The target is methylated-DNA--protein-cysteine methyltransferase from Actinomycetes.

Target sequence: MVIAKVETPFGALGIATSARGVVEVNLLGPVLDDDPSAADPEAQAVAELAAQQFREYFAGQRREFALPLDCDVFTQDSFRARALTALRDVPYGQVVTYGELAEMAGSPRAARAAGSACATNPLGILIPCHRVVPASGGAGSFGAYAGGREMKRWLLELEGWPPANL

Starting binder sequence: MRIEFEGLSPEERREAAAFVRRFAPEADEVKVRRRLGPRGPVLFAYFYRRGRIPDVQWIELREVRRFLRRL

Predicted starting complex, target first:
């Protein structure tokens, strides 16, 4: 497992990779600080690609990621898996409410479960839970986010949400 | 087919309905909500086809209009 660091205005985030793809994105920094000197060259290549694409994203130069993923969350037969799968389809610069995400996942009354799915998102930004907001939230209330409210606000503003003059 | 709208003007509702009936004639129920995108209005649409899990699409209104004009 290789861990790449990407600097953000809110500190470094950590990207854990395997030879098969991105395993985890940690918005609060690298979870593991191991750097095996004999790291798998394929995992290292994924880490370098991921770091490059994240830097482009934070610079406003990339709207979509093209990275292999090595994460089992999508293979489970669960509401969480359906919610996180549906969330990948929310476009850059768009948002949905927690209730709308629950509806997209096939359980329209499960807004709290949608929130739990977002809170346990293993691939921050790649699964864009920052694009999920409360129905009653104004500009100052974006809801919780694993990277903190300021990071969520910043990511939404980077993506151009809310649209100007609204 | 039953179509629900949120946030669309009467003209936008007519355009969305025409699009939906041609795009997904097999759907039992469709919900359409208006959003704003960088290139104008976007339709956030849920298509239900005898299931609890909808097919969801974000479709720019300008693309809806292009689709309708191709006839």
């Amino acid at each position: 497992m290789v861990i790449a660091k990407v600097e953000t205005p809110f500190g470094a985030l950590g990207i854990a990779t395997s030879a098969r793809g991105v395993v985890e994105v940690n918005l609060l920094g690298p979870v593991l600080d191991d750097d095996p000197s004999a790291a798998d060259p394929e995992a290292q290549a994924v880490a370098e690609l991921a770091a490059q694409q994240f830097r482009e994203y934070f610079a406003g130069q990339r709207r979509e990621f093209a990275l292999p993923l090595d994460c089992d969350v999508f293979t489970q037969d669960s509401f969480r898996a359906r919610a996180l799968t549906a969330l990948r389809d929310v476009p850059y610069g768009q948002v949905v409410t927690y209730g709308e995400l629950a509806e997209m996942a096939g359980s329209p009354r499960a807004a709290r479960a949608a929130g739990s799915a977002c809170a346990t998102n293993p691939l921050g930004i790649l699964i864009p839970c920052h694009r999920v907001v409360p129905a009653s939230g104004g500009a100052g209330s974006f809801g919780a986010y694993a990277g903190g409210r300021e990071m969520k606000r910043w990511l939404l503003e980077l993506e151009g949400w809310p649209p100007a003059n609204l | 087919m039953r179509i629900e709208f949120e946030g669309l003007s009467p003209e936008e509702r007519r355009e969305a309905a025409a699009f939906v009936r041609r795009f997904a004639p097999e759907a039992d129920e469709v919900k359409v909500r208006r959003r704003l995108g960088p290139r104008g209005p976007v339709l956030f649409a849920y298509f239900y086809r005898r299931g609890r899990i909808p097919d969801v699409q974000w479709i720019e209104l300008r693309e809806v209009r292009r689709f309708l004009r191709r006839l």

All structures here, and all verdicts on whether binding rises, falls or holds, come from computation rather than measurement.

## Candidate 1

The binder's Y46, on strand 3, rests against the target's E103 and M104. If Y46K were adopted, would it be worth keeping for predicted binding?

Prediction: No, binding declines, and the starting design remains the parent sequence. K46 forms a salt bridge with E103 but leaves M104, while the binder's R33 loses its own bridge to E103. The new charge pair probably cannot replace an aromatic ring against methionine.

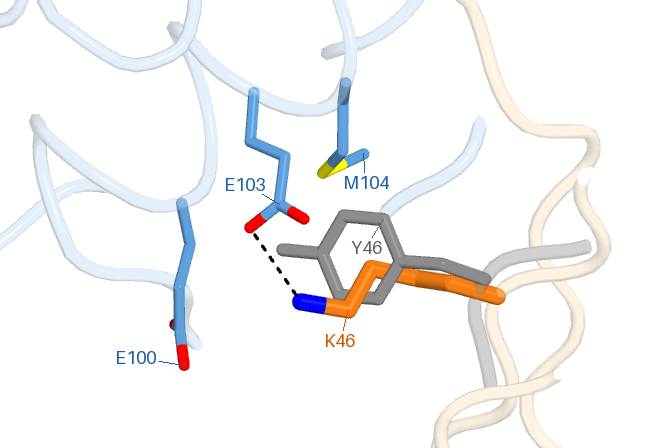
Y46K is shown near target E100, E103 and M104, with the old side chain gray, the new one orange and target residues blue. Dashes in these pictures mark polar contacts in a single prediction; some don't hold up in repeat predictions, and the text doesn't count them.

## Candidate 2

On strand 2, the binder's R33 makes salt bridges with the target's E100 and E103. After R33K, is the binder expected to attach better than before?

Prediction: Yes, it attaches better, and R33K joins the parent sequence. K33 bridges only to E100. Lysine's compact charged tip may suit that glutamate, though the contacts alone do not explain the gain.

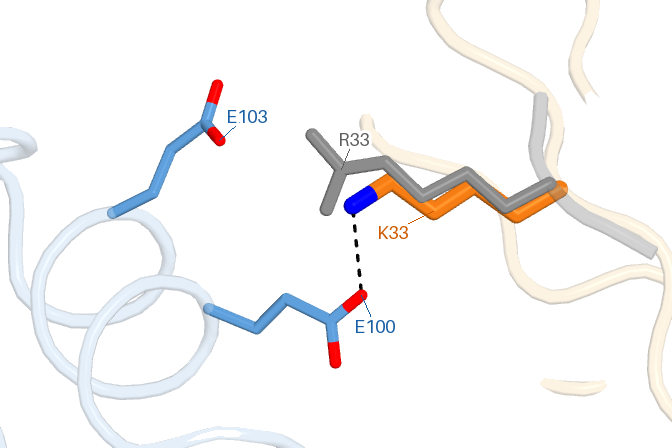
R33K is shown with target E100 and E103.

## Candidate 3

I53, in a binder loop, lies against the target's R82 and G106. Is modelled binding up, down or flat after I53N?

Prediction: Down, so I53 stays. N53 keeps G106 but loses R82, and the binder's F44 slips off the target's M104. A small polar amide probably offers less nonpolar surface to this patch.

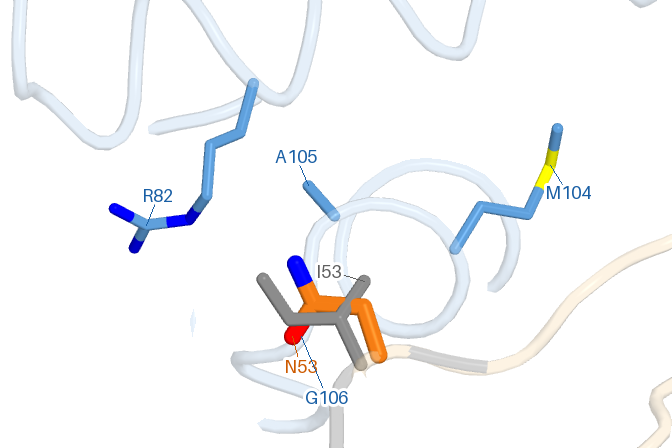
I53N is shown with target R82, M104, A105 and G106.

## Candidate 4

The binder's loop residue P54 sits against the target's M104. Is predicted binding lost with P54Y?

Prediction: Yes, it declines sharply, and P54 is kept. No reliable bound arrangement emerges. Proline may hold the loop in shape, or tyrosine may be too bulky here.

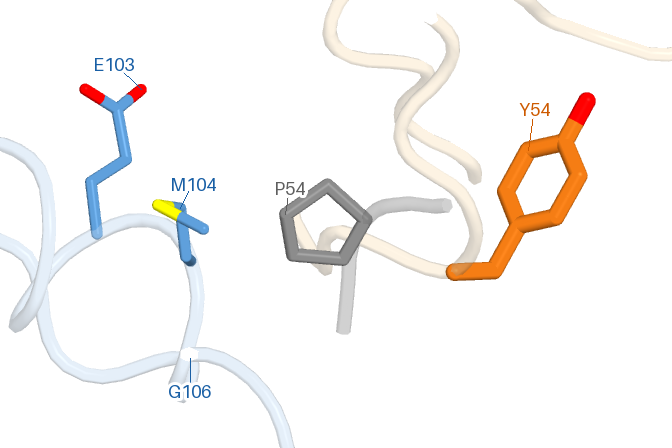
P54Y is laid onto the parent's pose beside target E103, M104 and G106.

## Candidate 5

Y48, on binder strand 3, touches the target's E103 and hydrogen-bonds to it. Does the Y48F variant retain, exceed or fall short of the parent sequence's computed binding?

Prediction: It falls short, so Y48 stays. F48 still touches E103, but without a hydroxyl it cannot make the hydrogen bond, which is the likely cost.

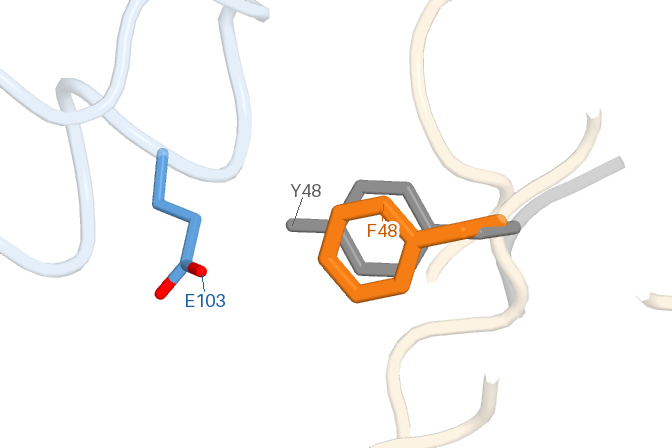
Y48F is shown with target E103.

## Candidate 6

The binder's F44, on strand 3, nestles against the target's V96, E100 and M104. Is the predicted effect of F44D on affinity enhancing, neutral or detrimental?

Prediction: Strongly detrimental, and the substitution is dropped. The binder finds no dependable placement. Aspartate removes a hydrophobic ring and would put negative charge near E100, both plausible causes.

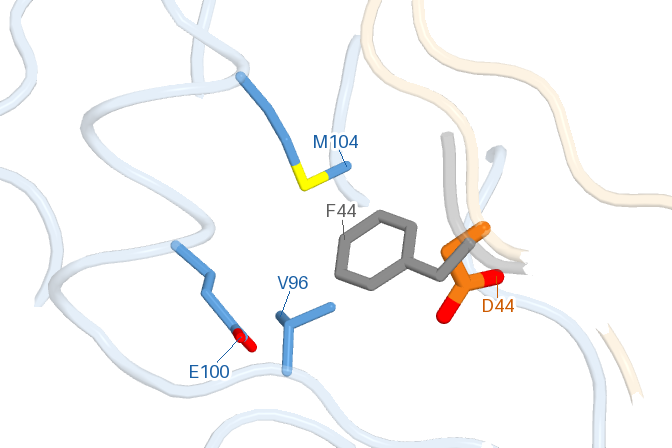
F44D is laid onto the parent's pose beside target V96, E100 and M104.

## Candidate 7

R35, on binder strand 2, forms a salt bridge with the target's E100. Would R35A be worth keeping for modelled binding?

Prediction: No, binding declines steeply, so R35 stays. A35 only grazes the target's Q94, and the binder's Y46 loses M104. The bridge to E100 appears to be an anchor, even with K33 pairing with the same glutamate.

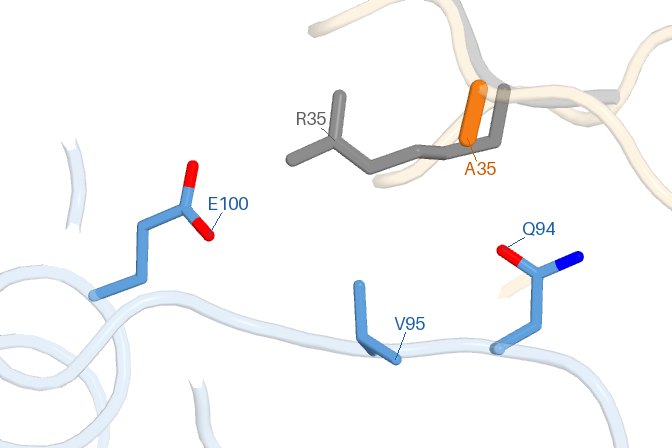
R35A is shown with target Q94, V95 and E100.

## Candidate 8

The binder's loop residue L36 leans on the target's P163 and makes a backbone hydrogen bond to Q94. After L36G, is the binder predicted to attach better?

Prediction: Yes, it attaches better, and L36G is carried forward. G36 keeps the hydrogen bond, which needs no side chain, but gives up P163. The binder's F44 and Y46 also lose M104. These losses do not explain the improvement; perhaps glycine lets the loop settle with less strain.

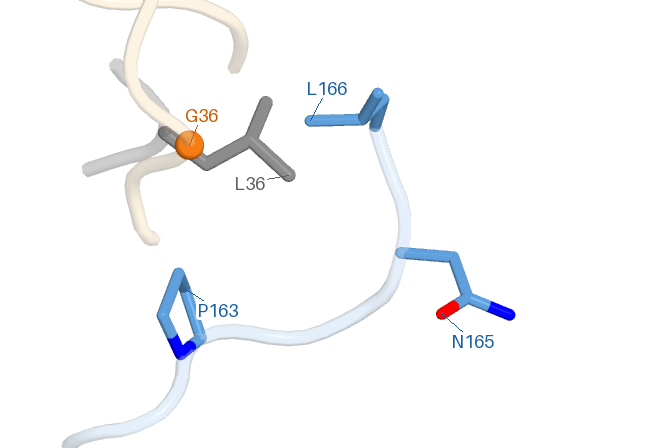
L36G is shown with target P163, N165 and L166.

## Candidate 9

In the parent sequence, the binder's Y46 now rests only on the target's E103. Is computed binding up, down or flat after Y46F?

Prediction: Up, and Y46F enters the parent sequence. F46 touches both E103 and M104. Unlike Y48, this tyrosine made no hydrogen bond to the target, so shedding its hydroxyl probably costs little and lets the ring settle against methionine.

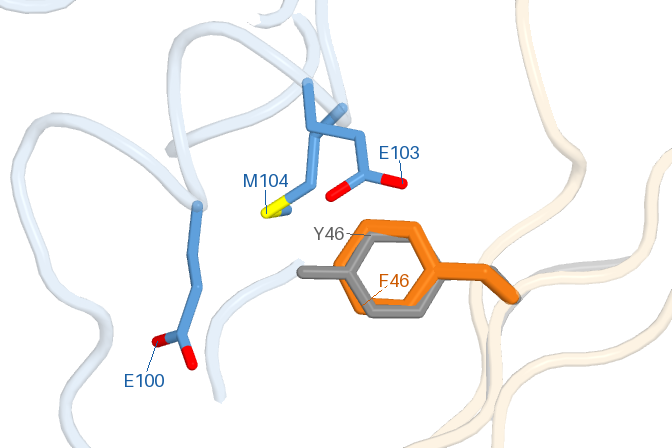
Y46F is shown with target E100, E103 and M104.

## Candidate 10

The binder's F46 covers the target's E103 and M104. Is predicted binding lost with F46W?

Prediction: No, it is preserved, but with no clear gain F46 stays. W46 also reaches E100, while the binder's F44 loses that residue and its W58 picks up V96. The larger ring seems to redistribute the packing without improving it.

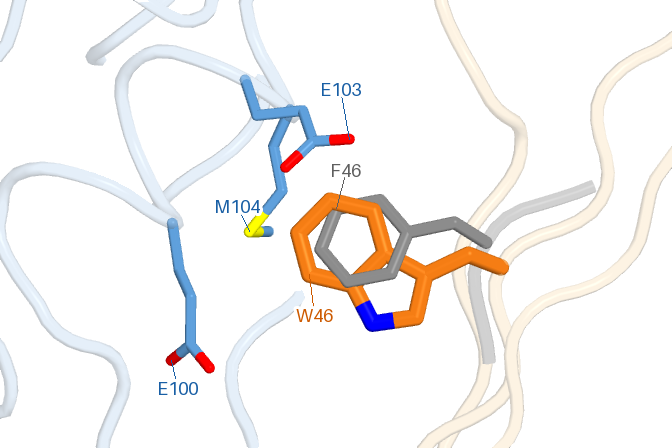
F46W is shown with target E100, E103 and M104.

## Candidate 11

G37, in a binder loop, only skims the target's Q94, P163 and N165. Does G37H retain, exceed or fall short of the parent sequence's modelled binding?

Prediction: It falls short, so G37 remains. H37 skims the same residues, and contacts elsewhere shuffle in both directions without clearly explaining the decline. The loop may need glycine's backbone freedom.

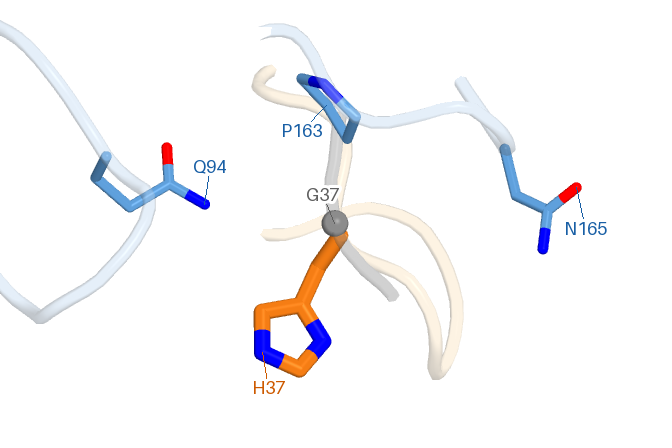
G37H is shown with target Q94, P163 and N165.

## Candidate 12

The binder's F44 now lies against the target's V96 and E100. Is F44Y expected to be enhancing, neutral or detrimental for affinity?

Prediction: Strongly detrimental, so F44 is kept. Y44 touches the same residues, leaving the size of the drop unexplained. Together with F44D, this suggests a site that tolerates polar groups poorly, even a lone hydroxyl.

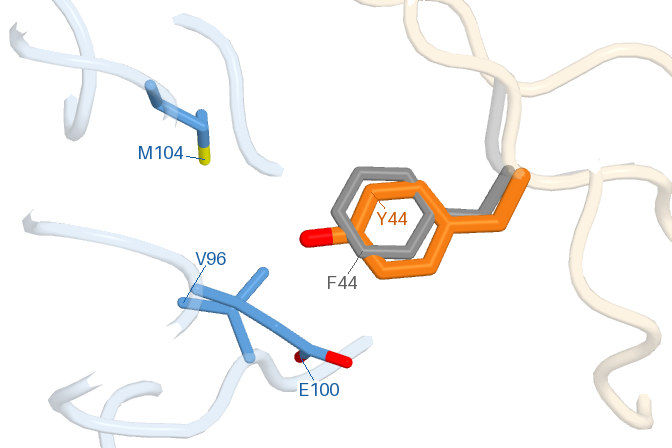
F44Y is shown with target V96, E100 and M104.

## Candidate 13

W58, on binder strand 4, spreads across the target's D89, V90, P91, Q94 and M104. Would adopting W58P pay off in predicted binding?

Prediction: No, binding declines sharply, and W58 stays. No trustworthy complex is obtained. Proline removes the broad indole surface and may also disrupt the strand.

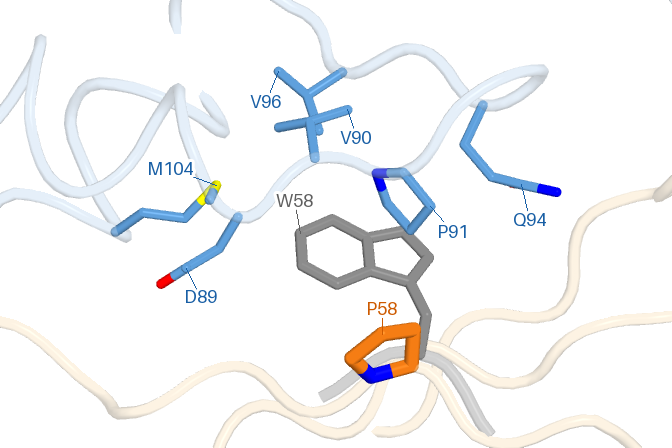
W58P is laid onto the parent's pose beside target D89, V90, P91, Q94, V96 and M104.

## Candidate 14

The binder's W58 still spans the target patch from D89 to Q94, along with M104. After W58V, is the binder expected to attach better?

Prediction: No, it attaches far less well, and W58 is again retained. Its placement on the target is uncertain here too. Valine is hydrophobic and suits strands, so the loss of tryptophan's large ring is the likeliest cause common to both substitutions.

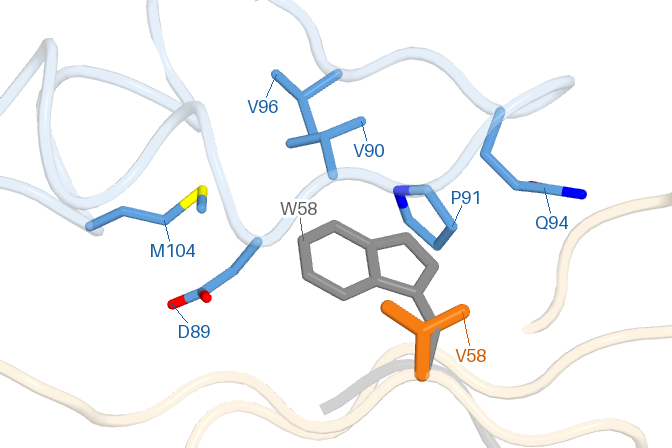
W58V is shown with target D89, V90, P91, Q94, V96 and M104.

## Candidate 15

R34, on binder strand 2, just brushes the target's L166. Is modelled binding up, down or flat after R34K?

Prediction: Flat, and the parent sequence keeps R34. K34 makes no consistent contact with the target. This position apparently adds little to the interface, so either basic residue serves.

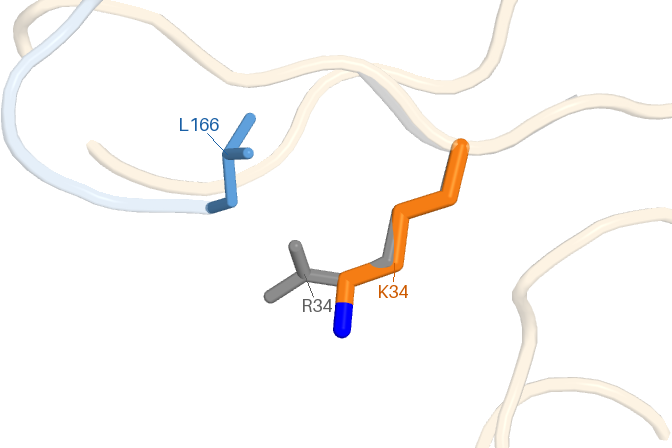
R34K is shown with target L166.

## Candidate 16

The binder's K33 lies along the target's E100 and forms a salt bridge with it. Is computed binding lost with K33Y?

Prediction: Yes, it declines steeply, so K33 stays. Y33 has no lasting target contact. The binder's P54 also leaves E103 and M104, while its I53 moves onto A105 and G106. Both arginine and lysine pair with E100 from here, so the missing positive charge is the probable cause.

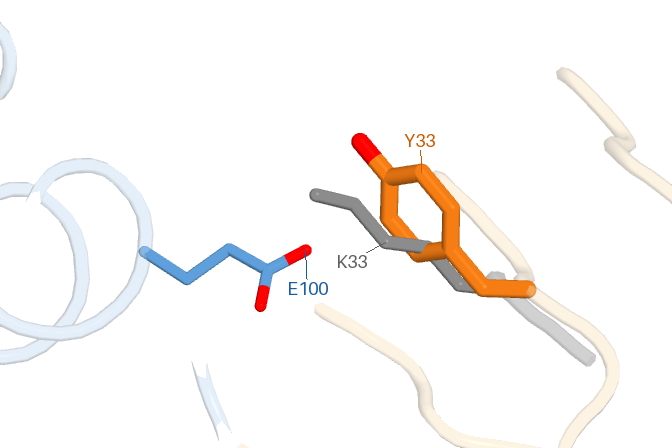
K33Y is shown with target E100.

## Candidate 17

The binder's I53 now makes only glancing contact with the target's R82, M104, A105 and G106. Does I53H retain, exceed or fall short of the parent sequence's predicted binding?

Prediction: It falls short, and I53 is kept. H53 settles against G106, but the neighboring P54 loses E103 and M104. As with I53N, a more polar residue here seems to loosen nearby packing on M104.

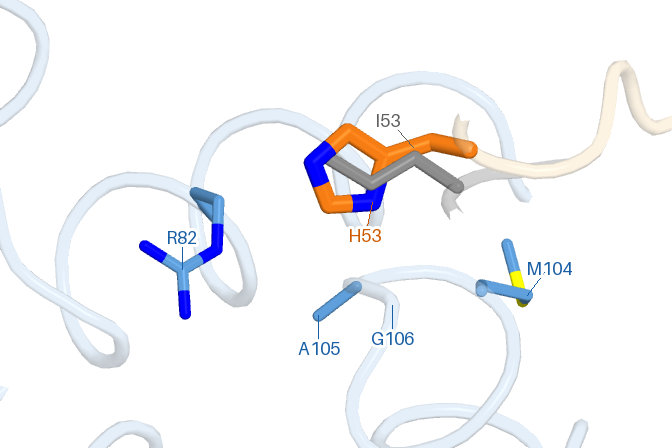
I53H is shown with target R82, M104, A105 and G106.

## The resulting design

The best design overall is R33K+L36G+Y46F. It is predicted to bind far better than the starting design, and its interface is modelled with confidence.

Final binder sequence: MRIEFEGLSPEERREAAAFVRRFAPEADEVKVKRRGGPRGPVLFAFFYRRGRIPDVQWIELREVRRFLRRL

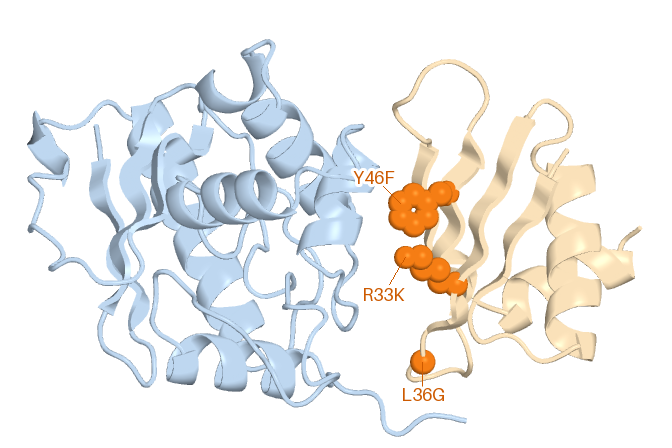
The whole final complex is shown with the target pale blue, the binder pale orange and side chains that differ from the start as orange spheres.

## What this target wants

The predictions favor positive charge facing the target's helical glutamates. The binder's K33 and R35 pair with E100, and uncharged replacements at either position are very costly. The target's E103 takes a hydrogen bond from Y48 and a salt bridge from K31, although K31 was never varied.

They also favor nonpolar packing around the target's V96 and M104 and across D89 to Q94. On the binder, that means phenylalanine at 44, phenylalanine or tryptophan at 46, and tryptophan at 58, supported by P54 and the untested V56. In the loops, glycine is preferred at 36, where the backbone bonds to the target's Q94, and at 37, with isoleucine at 53.

The predictions argue against polar groups at binder positions 44 and 53, lysine at 46, bulk at 54 and small residues at 58. A tyrosine hydroxyl is favored at 48, where it has a partner on the target, and disfavored at 44 and 46, where it has none.